# Minibinder design against a Bacteroidota thioredoxin family protein

A histidine on a loop, with an arginine on a nearby helix, marked the site studied here on a thioredoxin family protein from Bacteroidota. The binder was a helical minibinder of 85 residues. All structures were computed, and every verdict reflects a prediction about the interface, not a measured affinity.

Target sequence: MKIAKGYKNDKMEFKPLENTSQLEKIGEATGTNIIFKHNTTCPISKSVKQKLEQEGDLLPPNTPVFILDLLSHRDISNEVAERFDVPHQSPQLLLIKDGKSIYDEALYDISAKGVADALETSR

Starting binder sequence: GKEEIKELVKQIIDIVNKNKGKKFKKEDLEKILKLIEEAKKEKYEEVEFELDELYNLVKRFGHQLKAQFFIMWFLEEILKILDSQ

At the start, the binder's third helix ran past the target's Arg74, His88 and the stretch from Asp104 to Leu107. Its fourth helix covered target residues Thr41 to Ile44 and Leu107 to Asp109. Each candidate was made from the best design so far, called the reference, and compared with it.

## The Arg74 side and the Ile44 patch

The first candidate carried F49D. Phe49, on the binder's third helix, had packed against the target's Asn39, Leu70, Leu71 and Arg74. For binding to the target, F49D was predicted to be harmful. The variant could not be placed reliably in the complex. Although aspartate could in principle pair with arginine, it probably could not replace a broad ring resting on a partly hydrophobic surface.

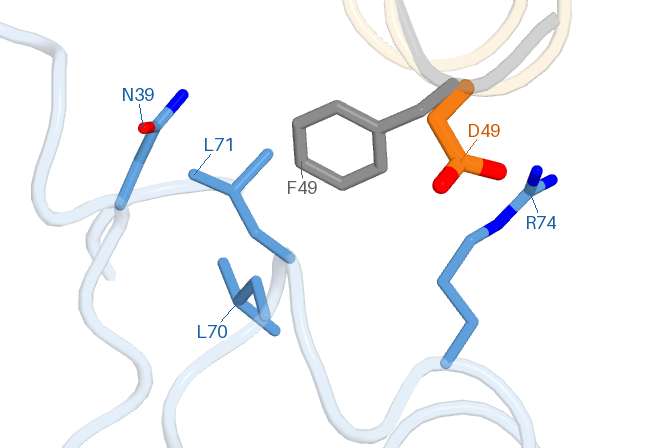
F49D laid onto the earlier pose beside Asn39, Leu70, Leu71 and Arg74, with the old side chain gray, the new one orange and the target's residues blue. Throughout, dashed lines are the polar contacts of just the one model drawn; the description keeps to bonds found in a majority of the models.

F49Y/F70A changed the same Phe49 along with the binder's Phe70, which lay on the fourth helix against the target's Ile44, Leu107 and Tyr108. With these mutations, the complex was expected to form less readily. Again no dependable pose emerged, so the added hydroxyl and the removed ring could not be judged separately.

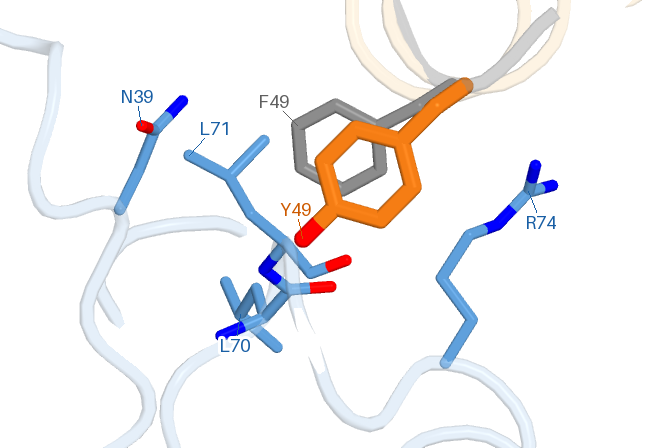
F49Y laid onto the earlier pose, with the target's Asn39, Leu70, Leu71 and Arg74.

D52Y/F70A paired the same truncation of Phe70 with a change to the binder's Asp52, which had formed a salt bridge with the target's Arg74. This binder outperformed the reference in the prediction and took its place. Tyr52 packed against the target's His88, while Ala70 retained only Ile44. The pose shifted: binder Phe49 left Leu70 and Leu71 for His88, and binder Arg60 gained a salt bridge with the target's Glu105. Aromatic packing around the histidine may have helped, as may the smaller side chain at 70, but neither mutation was tested alone.

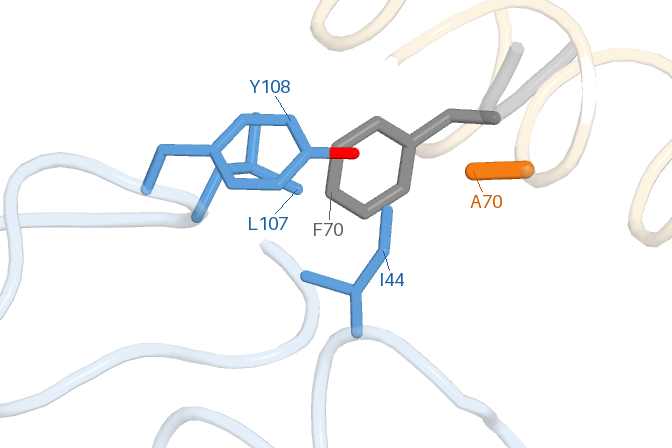
F70A with the target's Ile44, Leu107 and Tyr108.

## The periphery of the interface

E77Q removed a charge from the binder's fourth helix, where Glu77 had no lasting contact with the target. It was computed to reduce affinity. Gln77 made no steady contact either, so the contacts offered no explanation.

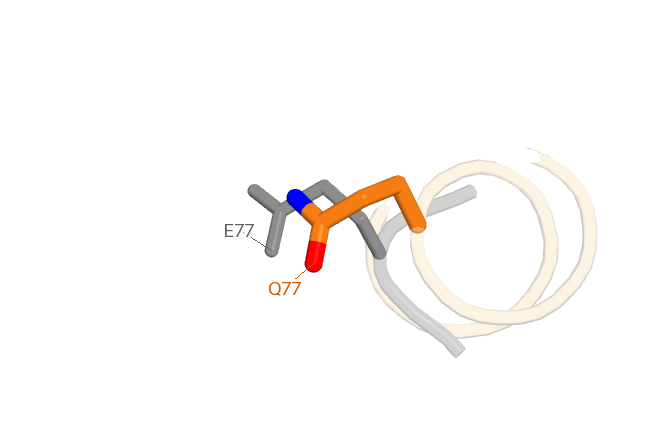
E77Q, with no target residue close enough to draw.

D28E lengthened Asp28, on the binder's second helix and likewise without a stable partner on the target. The resulting binder was predicted to stick less well than the reference. Glu28 also stayed clear of the interface, leaving the cause unknown.

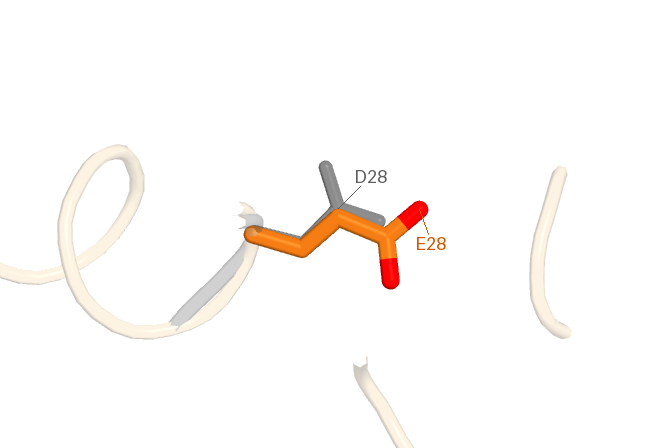
D28E, with the old binder laid onto the new pose and no target residue within drawing range.

## The Tyr108 loop and Arg74

A67E replaced Ala67, a fourth-helix binder residue that only grazed the target's Tyr108. The modelled effect on binding was harmful. Glu67 packed against the target's Leu107 and the pose moved. Binder Phe49 returned from His88 to Leu70 and Leu71, and Arg60 exchanged its Glu105 salt bridge for a hydrogen bond to the backbone of target Pro87. The salt bridge from binder Glu50 to Arg74 was lost too. A longer, charged side chain probably did not fit here without displacing the binder.

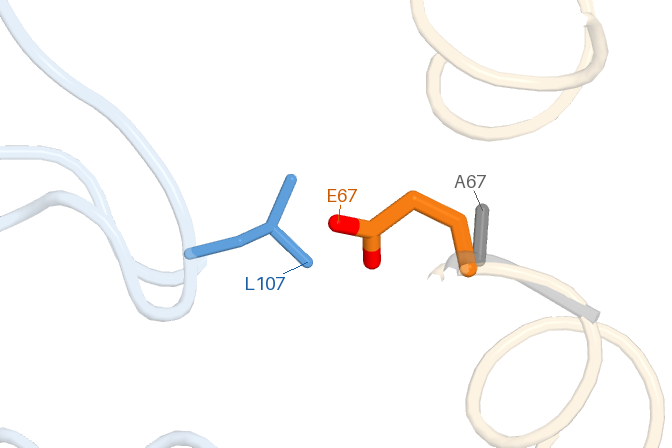
A67E beside the target's Leu107, with the old binder laid onto the new pose.

E50D shortened the binder's Glu50, the third-helix partner in that salt bridge with Arg74. The complex was predicted to form far less readily, and no convincing pose was found. Since the charge was unchanged, reach may have mattered, although aspartate's poorer fit in helices could also have contributed.

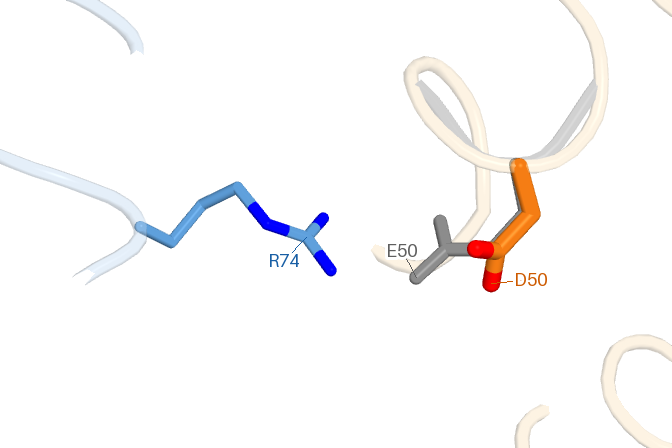
E50D laid onto the earlier pose, with the target's Arg74.

E46A/K66R altered the binder's Glu46, a loop residue with no steady target contact, and Lys66, which brushed the target's Tyr108 from the fourth helix. In the model, this candidate underperformed the reference. Arg66 packed against Tyr108 and Ala46 remained without a partner. The closer contact did not account for the decline, which could not be assigned to either mutation.

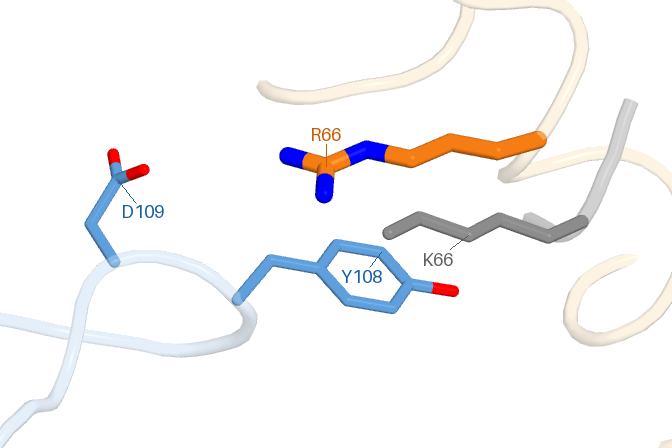
K66R with the target's Tyr108 and Asp109.

## The stretch from Glu105 to Asp109 and the His88 loop

F61K replaced Phe61, on the binder's third helix, which had rested on the target's Leu107 and Tyr108. It was predicted to enhance affinity greatly, and the variant became the reference. Lys61 formed salt bridges with the target's Glu105 and Asp109 and packed against Ala106. Binder Arg60 gave up Glu105 and hydrogen-bonded to target Gln89, while binder Gln64 gained a hydrogen bond to Asp109. Lysine likely suited this spot because its aliphatic stem could still pack while its charged tip reached the acids flanking the hydrophobic residues.

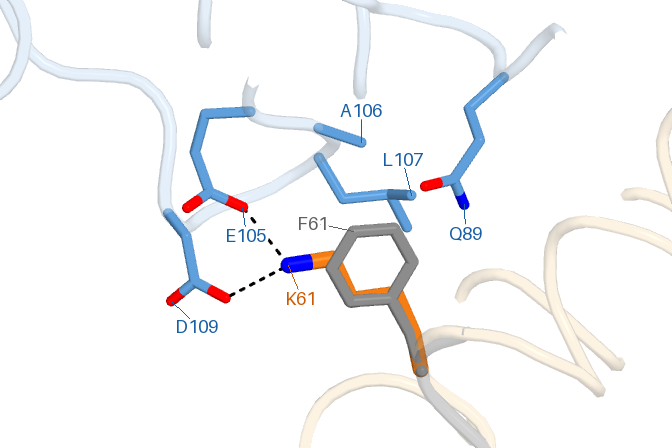
F61K among the target's Gln89, Glu105, Ala106, Leu107 and Asp109, with the old binder laid onto the new pose.

N56Q/F74L changed the binder's Asn56, which packed on the target's His88 and hydrogen-bonded to its backbone, and Phe74, which lightly touched target Ser90. This binder was expected to stick far worse than the reference. Gln56 lay against the target's Pro87 instead, Leu74 had no steady contact, and binder Arg60 lost its hold on Gln89. The longer amide may have overshot the backbone partner that asparagine reached, though the share due to F74L was unknown.

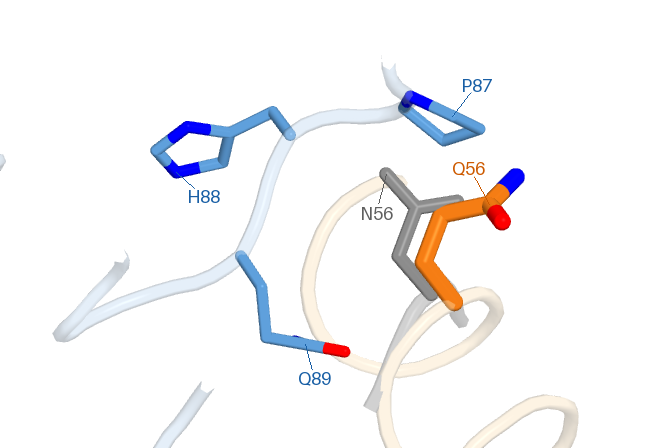
N56Q with the target's Pro87, His88 and Gln89.

E46A/Q64E changed two binder loop residues: the noncontacting Glu46, and Gln64, which hydrogen-bonded to the target's Asp109. The pair was predicted to benefit binding and was carried forward in the new reference. Ala46 still had no partner, while Glu64 hydrogen-bonded to target Tyr108 despite sitting near the like charge of Asp109. Binder Glu53 added packing on Ser90, the Asn56 backbone bonded to Gln89, and Arg60 traded its Gln89 hydrogen bond for the Glu105 salt bridge. These adjustments may have outweighed the repulsion, but neither mutation was isolated.

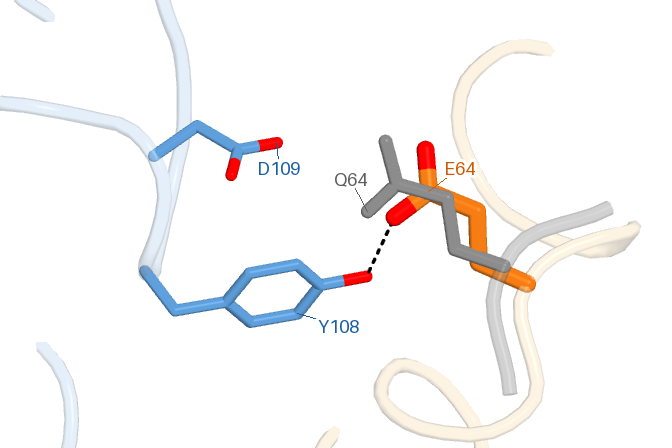
Q64E with the target's Tyr108 and Asp109.

## The surface between Arg74 and Ser90

F49Q/Y52K replaced the binder's Phe49, then against the target's Arg74 and His88, and Tyr52, also against His88. The complex was computed to form much less readily. Gln49 kept only Arg74, and Lys52 hydrogen-bonded to target Asn78. Farther away, binder Asn56 lost its bond to Gln89, Arg60 came off Ala106, and Ala67 came off Tyr108. Removing both rings from the histidine plausibly loosened the wider interface.

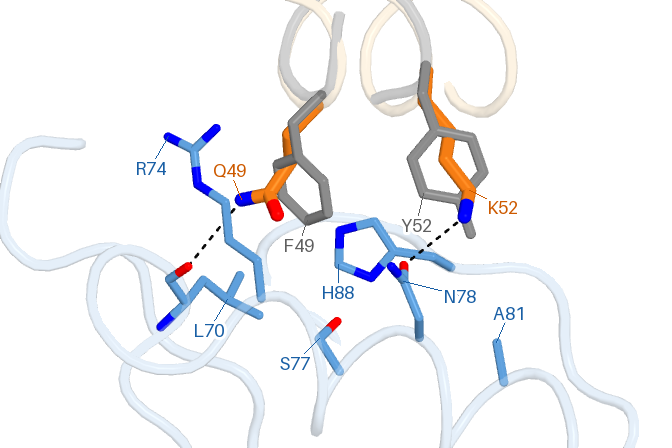
F49Q/Y52K with the target's Leu70, Arg74, Ser77, Asn78, Ala81 and His88.

E53L replaced the binder's third-helix Glu53, which both packed on and hydrogen-bonded to the target's His88 and Ser90. The candidate fell far short of the reference in the prediction. Leu53 packed against His88, Gln89 and Ser90, but the hydrogen bonds were gone, and binder Phe74 lost contact with Ser90. This polar loop apparently needed a hydrogen-bonding partner more than a hydrophobic cover.

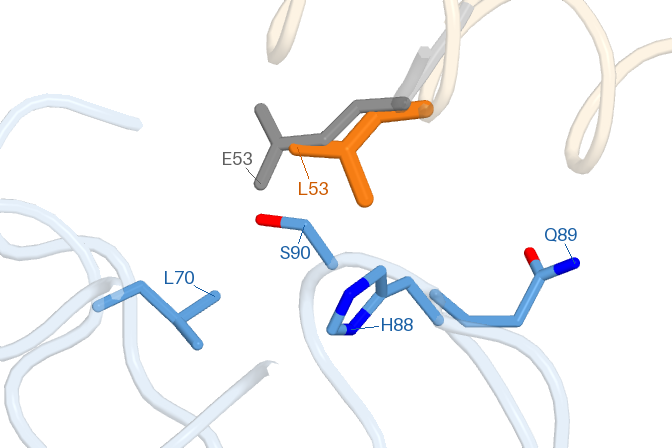
E53L with the target's Leu70, His88, Gln89 and Ser90.

F49E/E64D changed the binder's Phe49, on Arg74 and His88, and Glu64, bonded to Tyr108 near Asp109. The predicted result was a large reduction in affinity, with no trustworthy pose. An acid in place of the ring recalled F49D, but shortening residue 64 could also have cost the Tyr108 bond.

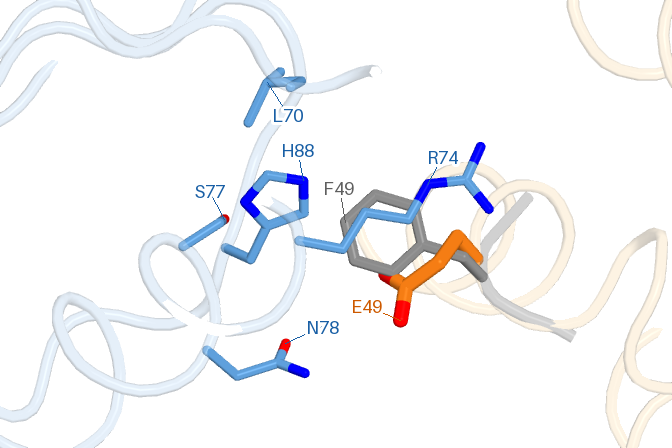
F49E laid onto the earlier pose, with the target's Leu70, Arg74, Ser77, Asn78 and His88.

F49R alone replaced the binder ring that lay on Arg74 and His88. This binder was modelled as sticking much worse than the reference. Arg49 packed on Arg74 and hydrogen-bonded to the target's Ser77 and His88, and binder Arg60 regained its bond to Gln89. However, the Asn56 bond to Gln89, the Arg60 packing on Ala106 and the Ala67 packing on Tyr108 all disappeared. New polar bonds seemingly could not replace the fit of a nonpolar ring, and a positive charge beside Arg74 may have added a penalty.

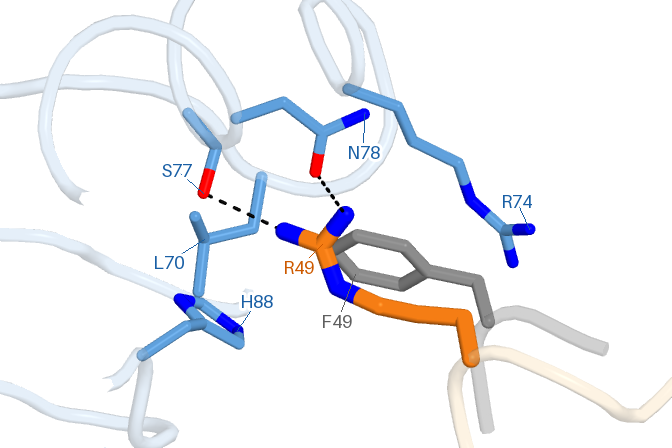
F49R with the target's Leu70, Arg74, Ser77, Asn78 and His88.

F49Y/K66S altered the binder's Phe49, still on Arg74 and His88, and Lys66, which by then packed on the target's Tyr108. For binding, the pair was predicted to be very harmful. Tyr49 held only Arg74, and Ser66 had no steady contact. Binder Trp73 gained packing on target Thr41, but Glu53 no longer packed on Ser90, and Asn56 and Arg60 lost their bonds to the backbones of His88 and Asp104, respectively. Even a hydroxyl may have disturbed position 49, though both tyrosine candidates carried a second mutation.

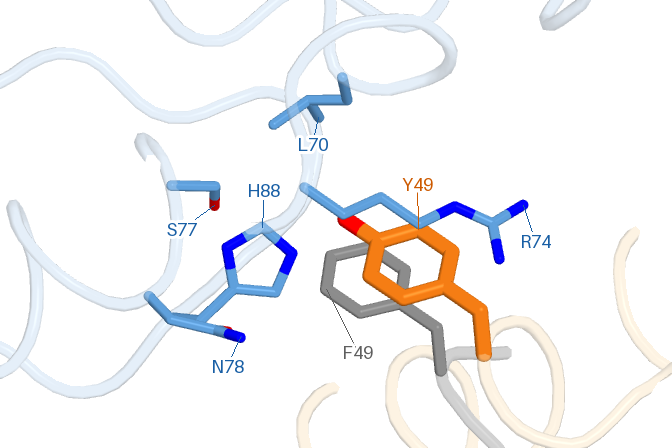
F49Y with the target's Leu70, Arg74, Ser77, Asn78 and His88.

## The complete interface

The best design carried E46A/D52Y/F61K/Q64E/F70A. It was predicted to bind far better than the starting binder, and its interface was modelled with confidence.

Final binder sequence: GKEEIKELVKQIIDIVNKNKGKKFKKEDLEKILKLIEEAKKEKYEAVEFELYELYNLVKRKGHELKAQFAIMWFLEEILKILDSQ

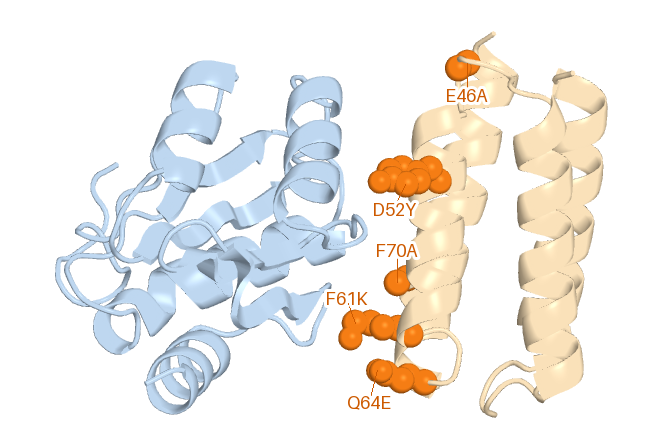
The whole final complex, with the target pale blue, the binder pale orange and the side chains that differ from the start as orange spheres.

The predictions favored a third helix that carried most of the interface. Around the target's Arg74 and His88, they preferred phenylalanine at binder position 49 and a full-length glutamate at 50, with Tyr52 adding a ring against the histidine. Along the loop from His88 to Ser90, they favored the hydrogen bonds of binder Glu53 and, less certainly, the short amide of Asn56.

The target's Asp104, Glu105 and Asp109 were best met by long basic side chains, binder Arg60 and Lys61, with Leu57 covering target Leu107. Binder Glu64, Lys66 and a small Ala67 surrounded Tyr108. Binder Phe69 and Trp73 covered Cys42 to Ile44, and Phe74 rested on Ser90, though none of these aromatics was tested alone.

The predictions argued against charged or polar replacements at binder position 49, a shorter acid at 50, a hydrophobic replacement at 53 and a long acid at 67. They also cautioned against treating noncontacting positions such as 28 and 77 as free to change.